# Fitting a nanobody to an HxlR-type helix-turn-helix protein

The starting design is a nanobody (VHH) modelled against an HTH hxlR-type domain-containing protein from Bacillota, which it meets with all three CDR loops and part of its framework.

Target sequence: MNKSLICPRFEKAINIMSQRWTGLIIYQLLSGPQRFCSIETSIGISGRLLSERLKSLENEGIVKREVFSETPVRIEYSLTEKGRSLEPFMKALEKWSQAWLEPESLPEK

Starting nanobody: QVQLVESGGGLVQPGGSLRLSCVASGFTFSDPNANYGGWFRQAPGKEREGLSLIDVLRGDVTSYSDSVKGRFTISRDNAKNTVYLQMNSLKPEDTAVYYCVAVILGSGEDPNYWGQGTQVTVSS

Predicted complex (target, then binder):
Amino acid sequence: MNKSLICPRFEKAINIMSQRWTGLIIYQLLSGPQRFCSIETSIGISGRLLSERLKSLENEGIVKREVFSETPVRIEYSLTEKGRSLEPFMKALEKWSQAWLEPESLPEK
Amino acid sequence: QVQLVESGGGLVQPGGSLRLSCVASGFTFSDPNANYGGWFRQAPGKEREGLSLIDVLRGDVTSYSDSVKGRFTISRDNAKNTVYLQMNSLKPEDTAVYYCVAVILGSGEDPNYWGQGTQVTVSS
């Protein structure tokens, strides 16, 4: 048996946060509930990929979806209590990026 | 092209039952982007009233309109690409055109798609 040197719970957290777009979606939702198209436009993610990421985040209990039976039907996404508890981490990452990264020096792959 | 076709409407006596069907074409309700199917109705001279919506993939149902709660039940059959509205204990005030709606996320700014409607008339 080869146990990870990293706590399994922390490894899972890193895997969730390292999925492309996941951090940006969570960051966008820190501002409050948003419609699908607002998230899509703000971070520049495709609708197909946004749908997949939002469903994954719902399954993890990080994002919730609310449906309003108006005409037209309105659907909003927001952070759960679990999701909002990531705010200090996201803010720390934001502060770190402002201190250490330059806009024109952002990585090219 | 997205199309929704309602059926099952008609004339029924008070206290009766009807089952409405909404068959989709041009998309699949179980597609990850097709999040909701649902039912609205519009009585003559009134605004369209939302009855209930169902998350078609997960089966979760929203709250029903107070006017139909306990009498109407929304359901789906993903294999038939269909959403249903079971209407029991029908009353004359249920007389309306019933519309199916689908919400297909990622299809545009406002991803609502509507059927042409089916008439339900409840009278002696």
């Amino acid at each position: 048996m080869n146990k990870s040197l990293i706590c399994p719970r922390f490894e899972k957290a890193i895997n969730i946060m390292s999925q492309r777009w996941t951090g940006l979606i969570i960051y966008q939702l820190l501002s409050g509930p948003q419609r699908f198209c607002s998230i899509e436009t703000s971070i520049g993610i495709s609708g197909r990929l946004l749908s997949e990421r939002l469903k994954s985040l719902e399954n993890e209990g990080i994002v919730k979806r609310e449906v309003f039976s108006e005409t037209p039907v309105r659907i909003e996404y927001s952070l759960t209590e679990k999701g909002r508890s990531l705010e200090p981490f996201m803010k720390a990452l934001e502060k770190w990026s402002q201190a250490w990264l330059e806009p024109e020096s952002l990585p090219e792959k | 092209q997205v199309q929704l076709v309602e059926s099952g409407g008609g004339l029924v006596q008070p206290g009766g039952s009807l089952r409405l069907s909404c068959v989709a074409s041009g998309f699949t309700f179980s597609d990850p982007n097709a999040n909701y199917g649902g039912w609205f109705r519009q009585a003559p001279g009134k605004e369209r009233e939302g009855l209930s919506l169902i998350d078609v993939l997960r089966g979760d149902v929203t709250s029903y309109s107070d006017s139909v709660k306990g009498r109407f039940t929304i359901s789906r059959d993903n294999a038939k690409n269909t959403v249903y509205l079971q209407m029991n204990s029908l009353k004359p005030e249920d007389t309306a055109v019933y519309y199916c709606v689908a919400v297909i996320l990622g299809s545009g700014e406002d991803p609502n798609y509507w059927g042409q409607g089916t008439q339900v008339t409840v009278s002696s």

Residues are numbered sequentially along each chain, without an antibody numbering scheme. Every structure here is computed, and each edit's effect is judged from the predicted interface, not measured.

The nanobody's Y36, L53, T62, V101 and V103 cover a hydrophobic patch formed by target V67, V73 and I75, while its F40 and N112 lie against the target loop running from S69 to V73. In CDR2, D55 and R58 form salt bridges with target R65 and E58, respectively. The backbone of P32 in CDR1 hydrogen-bonds to target K55, and CDR3 reaches target R35 and F36.

## CDR3 and the hydrophobic patch

Round 1 makes L105→V + N112→Q, and the design ranks better. The smaller valine trades leucine's contact with target F36 for packing against R65 and I75. Glutamine does what asparagine did, resting on target P72 and V73 and hydrogen-bonding to the V73 backbone. Binder E109 loses its bond to target R35. The repacking may explain the gain, but neither edit is tested alone. This design becomes the template, the best so far and the base for further edits.

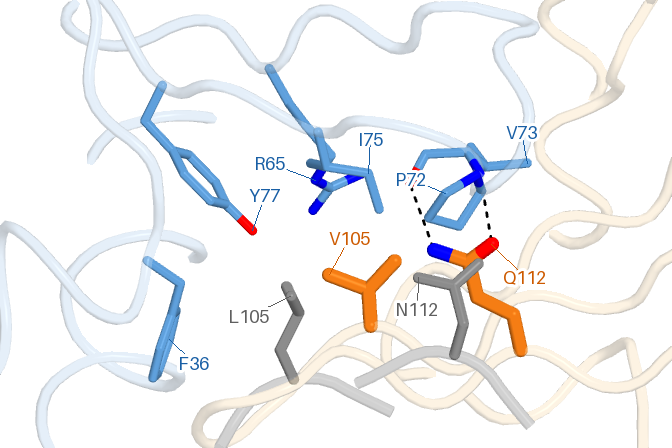
L105→V and N112→Q near target F36, R65, P72, V73 and I75, with old side chains gray, new ones orange and target residues blue. Each close-up shows one of several predicted models, with close polar atoms joined by dashes; some don't hold up in repeat predictions, and the text doesn't count them.

In round 2, P32→I + S107→G + Q112→N reduces predicted binding. Position 32 loses its backbone bond to target K55, and position 107 its faint contact with target F36, while asparagine keeps the contacts at 112. New packing elsewhere, including binder V105 on target F36, apparently does not compensate. The template stays.

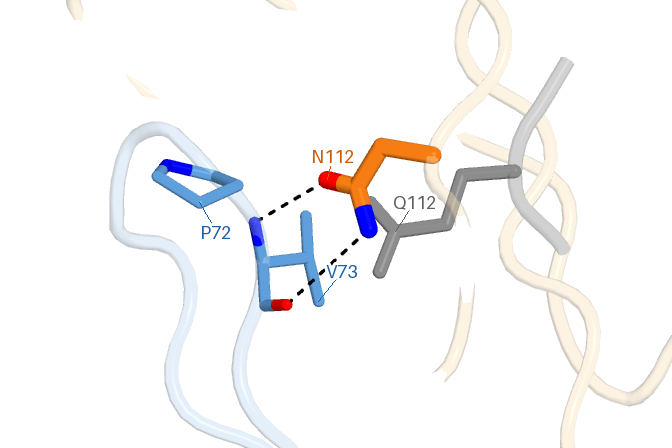
Q112→N beside target P72 and V73.

Round 3, L53→M + R58→Y + V101→Y, ranks far worse. In the template, L53 rests on target V67 and V73, V101 grazes V73, and R58 pairs with target E58. The variant cannot be placed reliably, so its contacts are unknown. Removing the charge at 58 and crowding the patch with tyrosine at 101 are both plausible causes.

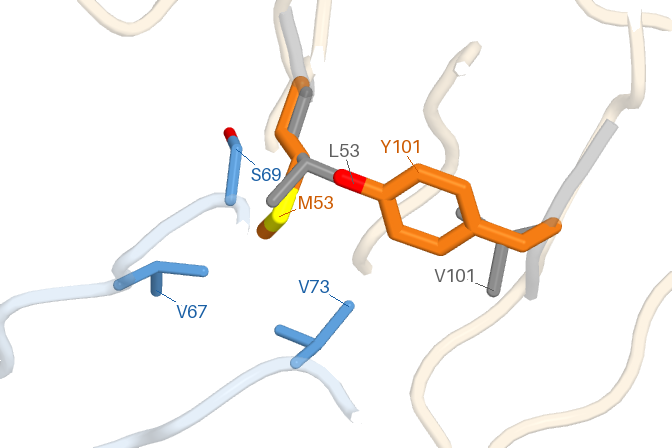
L53→M and V101→Y laid onto the template's pose, near target V67, S69 and V73.

Y36→F + G108→Y, in round 4, is predicted to be damaging. Phenylalanine still lies against target R65 and V67 and adds I75, but without a hydroxyl it gives up the hydrogen bond to R65. Tyrosine at 108 finds no lasting partner where glycine skimmed target F36, C37 and E40. Either loss could matter, and neither edit is kept.

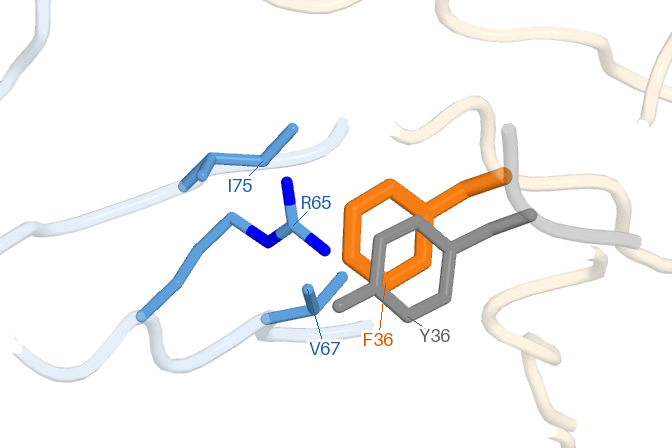
Y36→F among target R65, V67 and I75.

## CDR1 beside target K55

Round 5 tries P32→E alone, and predicted binding is essentially unchanged. An acid near target K55 might be expected to form a salt bridge, yet the glutamate only brushes the lysine, and the backbone bond disappears. The template keeps proline.

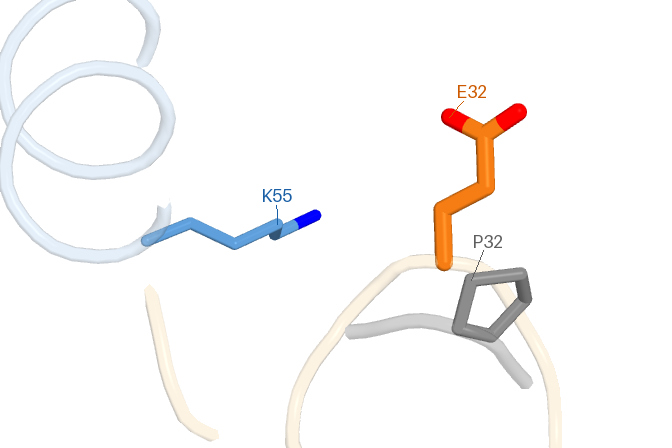
P32→E next to target K55.

P32→I, in round 6, is predicted to be tolerated, ranking about level with the template. The bond to target K55 survives, which is reasonable for an interaction made by the backbone. The edit is not carried forward, but it shows that isoleucine alone does not account for round 2.

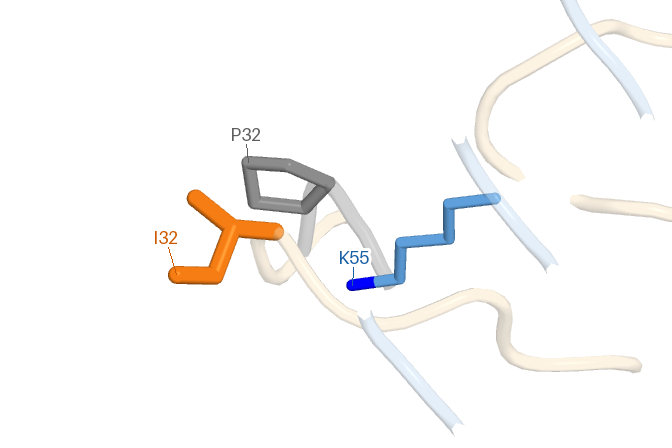
P32→I next to target K55.

## Around target V67, V73 and F36

With Y36→W + G106→T + S107→T, round 7 ranks far worse and yields no trustworthy pose. Tryptophan may be unable to reproduce tyrosine's packing and hydrogen bond at target R65. The branched threonines could also restrict a stretch of CDR3 that passes close to target F36.

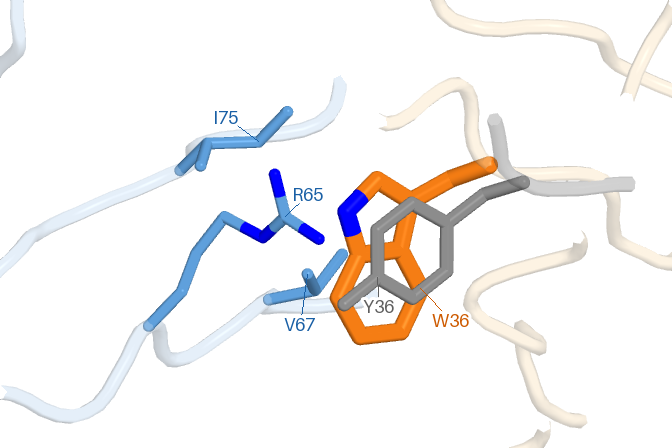
Y36→W with target R65, V67 and I75.

Round 8 combines V101→L + G106→M + Q112→L, and predicted binding is sharply reduced. The edits enlarge residues that lightly touch target V73 and F36, and remove the amide from the residue bonded to the V73 backbone. Crowding or lost hydrogen bonding could be responsible, but the variant's placement is too uncertain to tell.

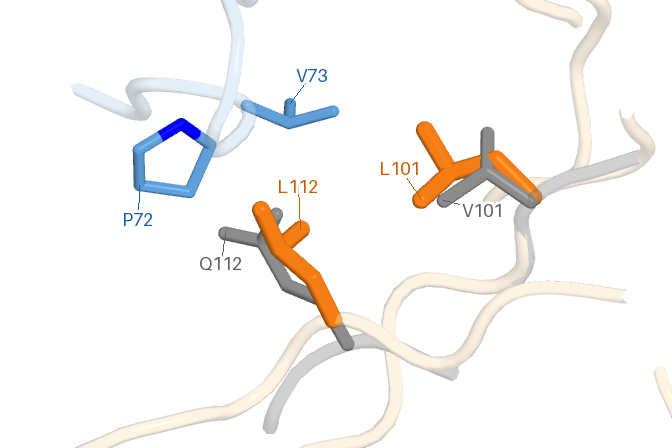
Q112→L and V101→L superimposed on the template's pose, beside target P72 and V73.

L53→W + G108→W, in round 9, is predicted to be severely damaging, again without a dependable pose. Leucine fits against target V67 and V73, and glycine lies near target F36, C37 and E40, so one or both sites may lack room for an indole ring. The round 1 design remains the template.

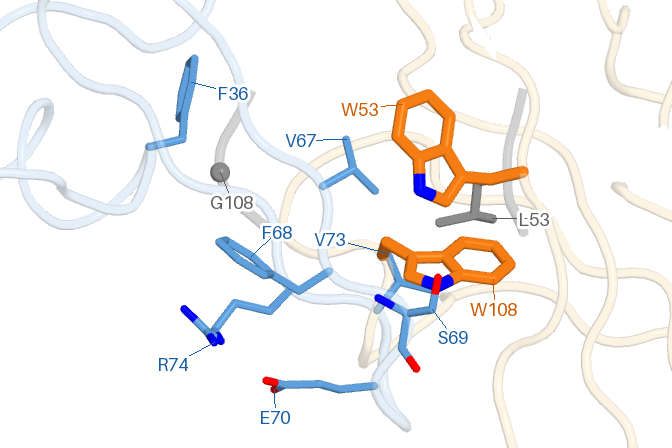
L53→W and G108→W laid onto the template's pose, near target F36, V67, S69 and V73.

## CDR1 and the target's basic residues

Round 10 introduces N33→L + N35→E + Q112→N and ranks far better. Neither CDR1 asparagine had a persistent contact. Now L33 leans on target R48, while E35 forms salt bridges with target K55 and R65 and touches I75. The pose shifts, letting binder D31 pair with target R48 and the P32 backbone bond to target S51. Contacts at 112 are unchanged, so a better match between CDR1 and this positively charged surface is the likely explanation, though no edit is isolated. All three enter the template.

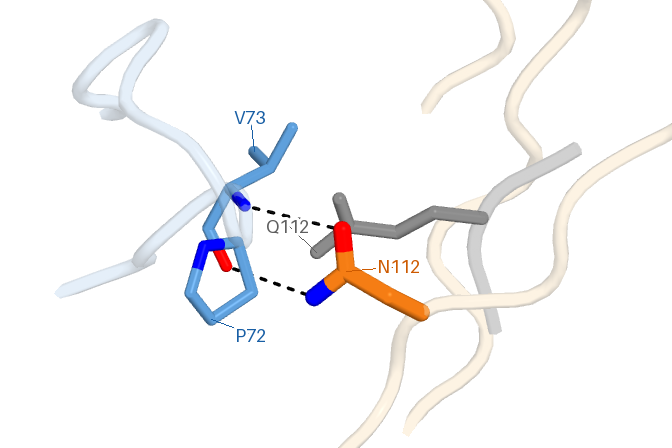
Q112→N against target P72 and V73.

In round 11, L33→S + N112→Y greatly reduces predicted binding and leaves the pose unresolved. Serine offers little of leucine's nonpolar surface to target R48, and tyrosine may be too large to keep asparagine's bond to the target V73 backbone. Both are discarded.

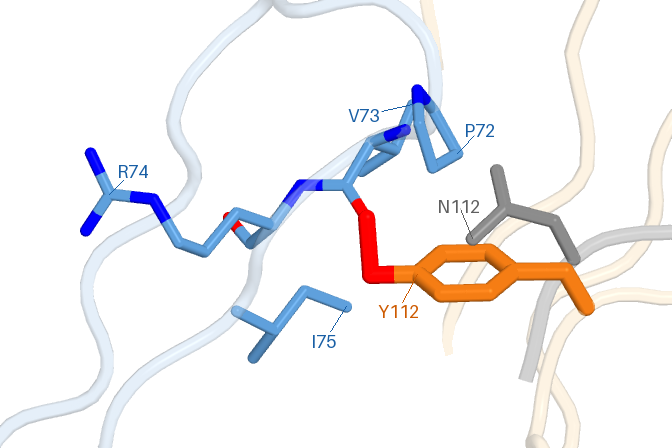
N112→Y near target P72, V73, R74 and I75.

Round 12, P32→Y + G106→Y + E109→Y, ranks far worse and is also dropped. In the template, the P32 backbone bonds to target S51 and K55, G106 skims target F36 and E40, and E109 rests on target C37. No credible complex emerges with the tyrosines, perhaps because these close approaches cannot hold so much bulk.

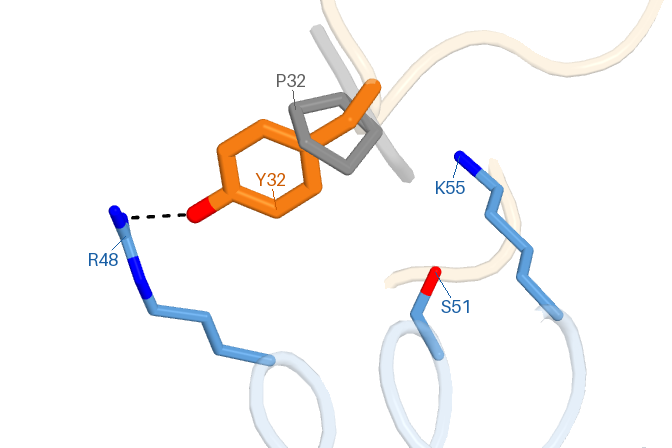
P32→Y near target R48, S51 and K55.

## CDR1 and CDR3 along the target's helices

G37→V, alone in round 13, is predicted to be advantageous and joins the template. Neither residue steadily touches the target. Elsewhere, binder T62 meets target V67 and binder R58 settles against target K55 despite their like charges. Binder E35 loses its bridge to K55, and L53 leaves target V67 and S69. These mixed changes do not explain the gain; valine may act indirectly by firming up the nanobody.

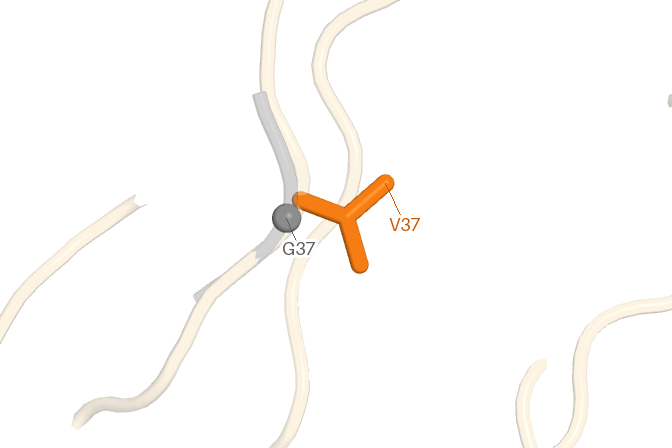
G37→V, with no target residue near enough to draw.

Round 14 makes G106→K, which ranks far worse. Glycine lay lightly against target F36, E40 and G47. Lysine holds no stable contact, and binder D110 loses its hydrogen bonds to the backbone of target F36 and C37. The loop probably needs glycine's small size or flexibility, consistent with the rounds that put threonine, methionine or tyrosine here. Glycine stays.

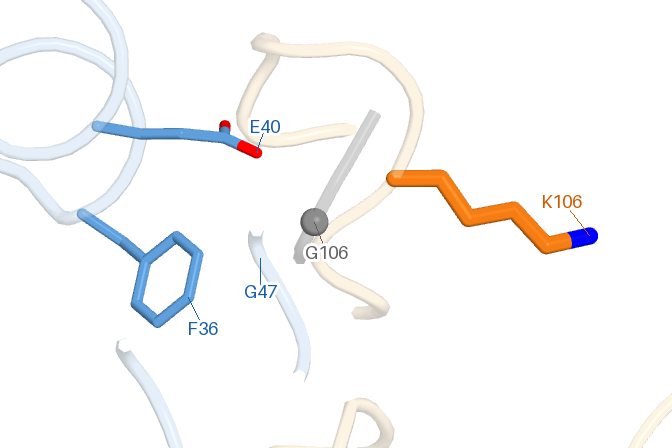
G106→K near target F36, E40 and G47.

Round 15 applies P32→I to the current template, and predicted binding is strongly reduced. Proline's backbone bonds to target S51 and K55, whereas the variant has no reliable placement and is set aside. The same edit was tolerated in round 6, so its effect appears to depend on the surrounding sequence and pose.

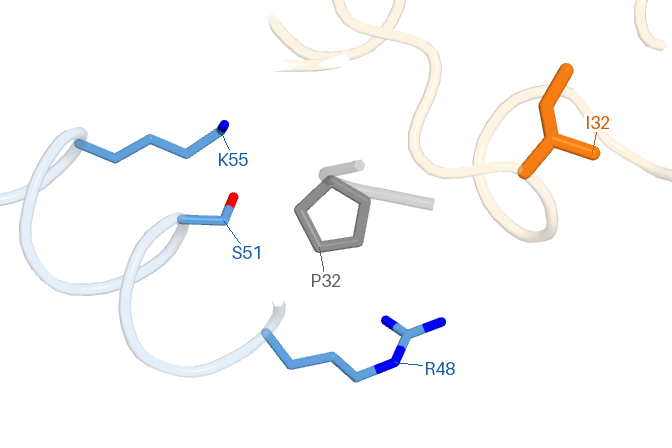
P32→I overlaid on the template's pose, with target R48, S51 and K55.

In round 16, P32→I + S107→G + P111→T ranks better and is adopted. I32 nestles against target R48, S51, E52 and K55, keeping the backbone bond to S51. The G107 backbone hydrogen-bonds to target E40, which serine only grazed, while position 111 has no steady contact before or after. Since isoleucine alone was damaging on this template, one or both CDR3 edits must change its effect, possibly by letting that loop settle differently.

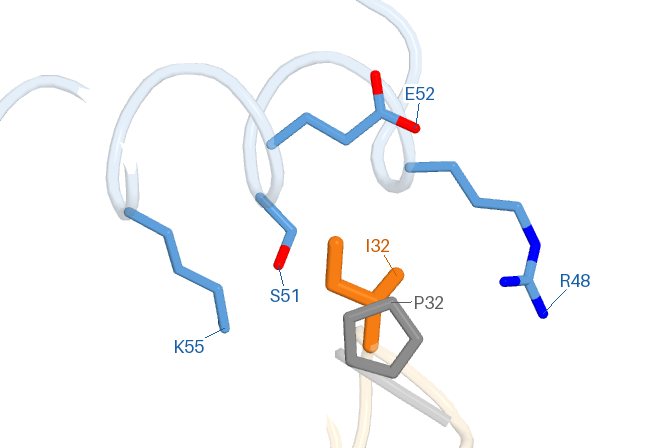
P32→I with target R48, S51, E52 and K55.

## The interface as a whole

The round 16 design is the best overall. It ranks far better than the start, has a confidently predicted interface, and carries P32→I + N33→L + N35→E + G37→V + L105→V + S107→G + P111→T.

Final nanobody: QVQLVESGGGLVQPGGSLRLSCVASGFTFSDILAEYVGWFRQAPGKEREGLSLIDVLRGDVTSYSDSVKGRFTISRDNAKNTVYLQMNSLKPEDTAVYYCVAVIVGGGEDTNYWGQGTQVTVSS

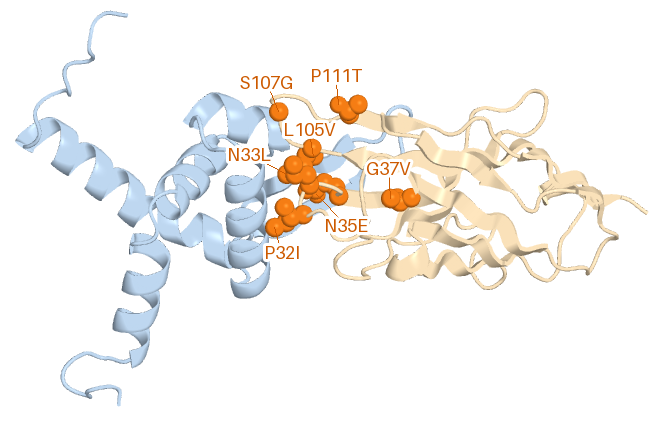
The final complex, with the target pale blue, the binder pale orange and side chains that differ from the start as orange spheres.

The predictions favor a binder that covers target V67, V73 and I75 with Y36, F40 and the compact T62, V101 and V103, places V105 on target F36, and offers an amide at 112 to the V73 backbone. They favor acids facing the target's arginines, with D31 at R48 and both E35 and D55 at R65, alongside nonpolar packing from L33 and a basic R58 opposite target E58. Valine is preferred to glycine at binder position 37, and glycines at 106 to 108 suit the approach to target E40.

The predictions disfavor replacing G106, as well as combinations that add bulk at binder positions 53, 101 or 108, replace Y36, or remove the amide at 112. Isoleucine at 32 is favored only in the company of other edits, so it needs reassessing whenever the template changes.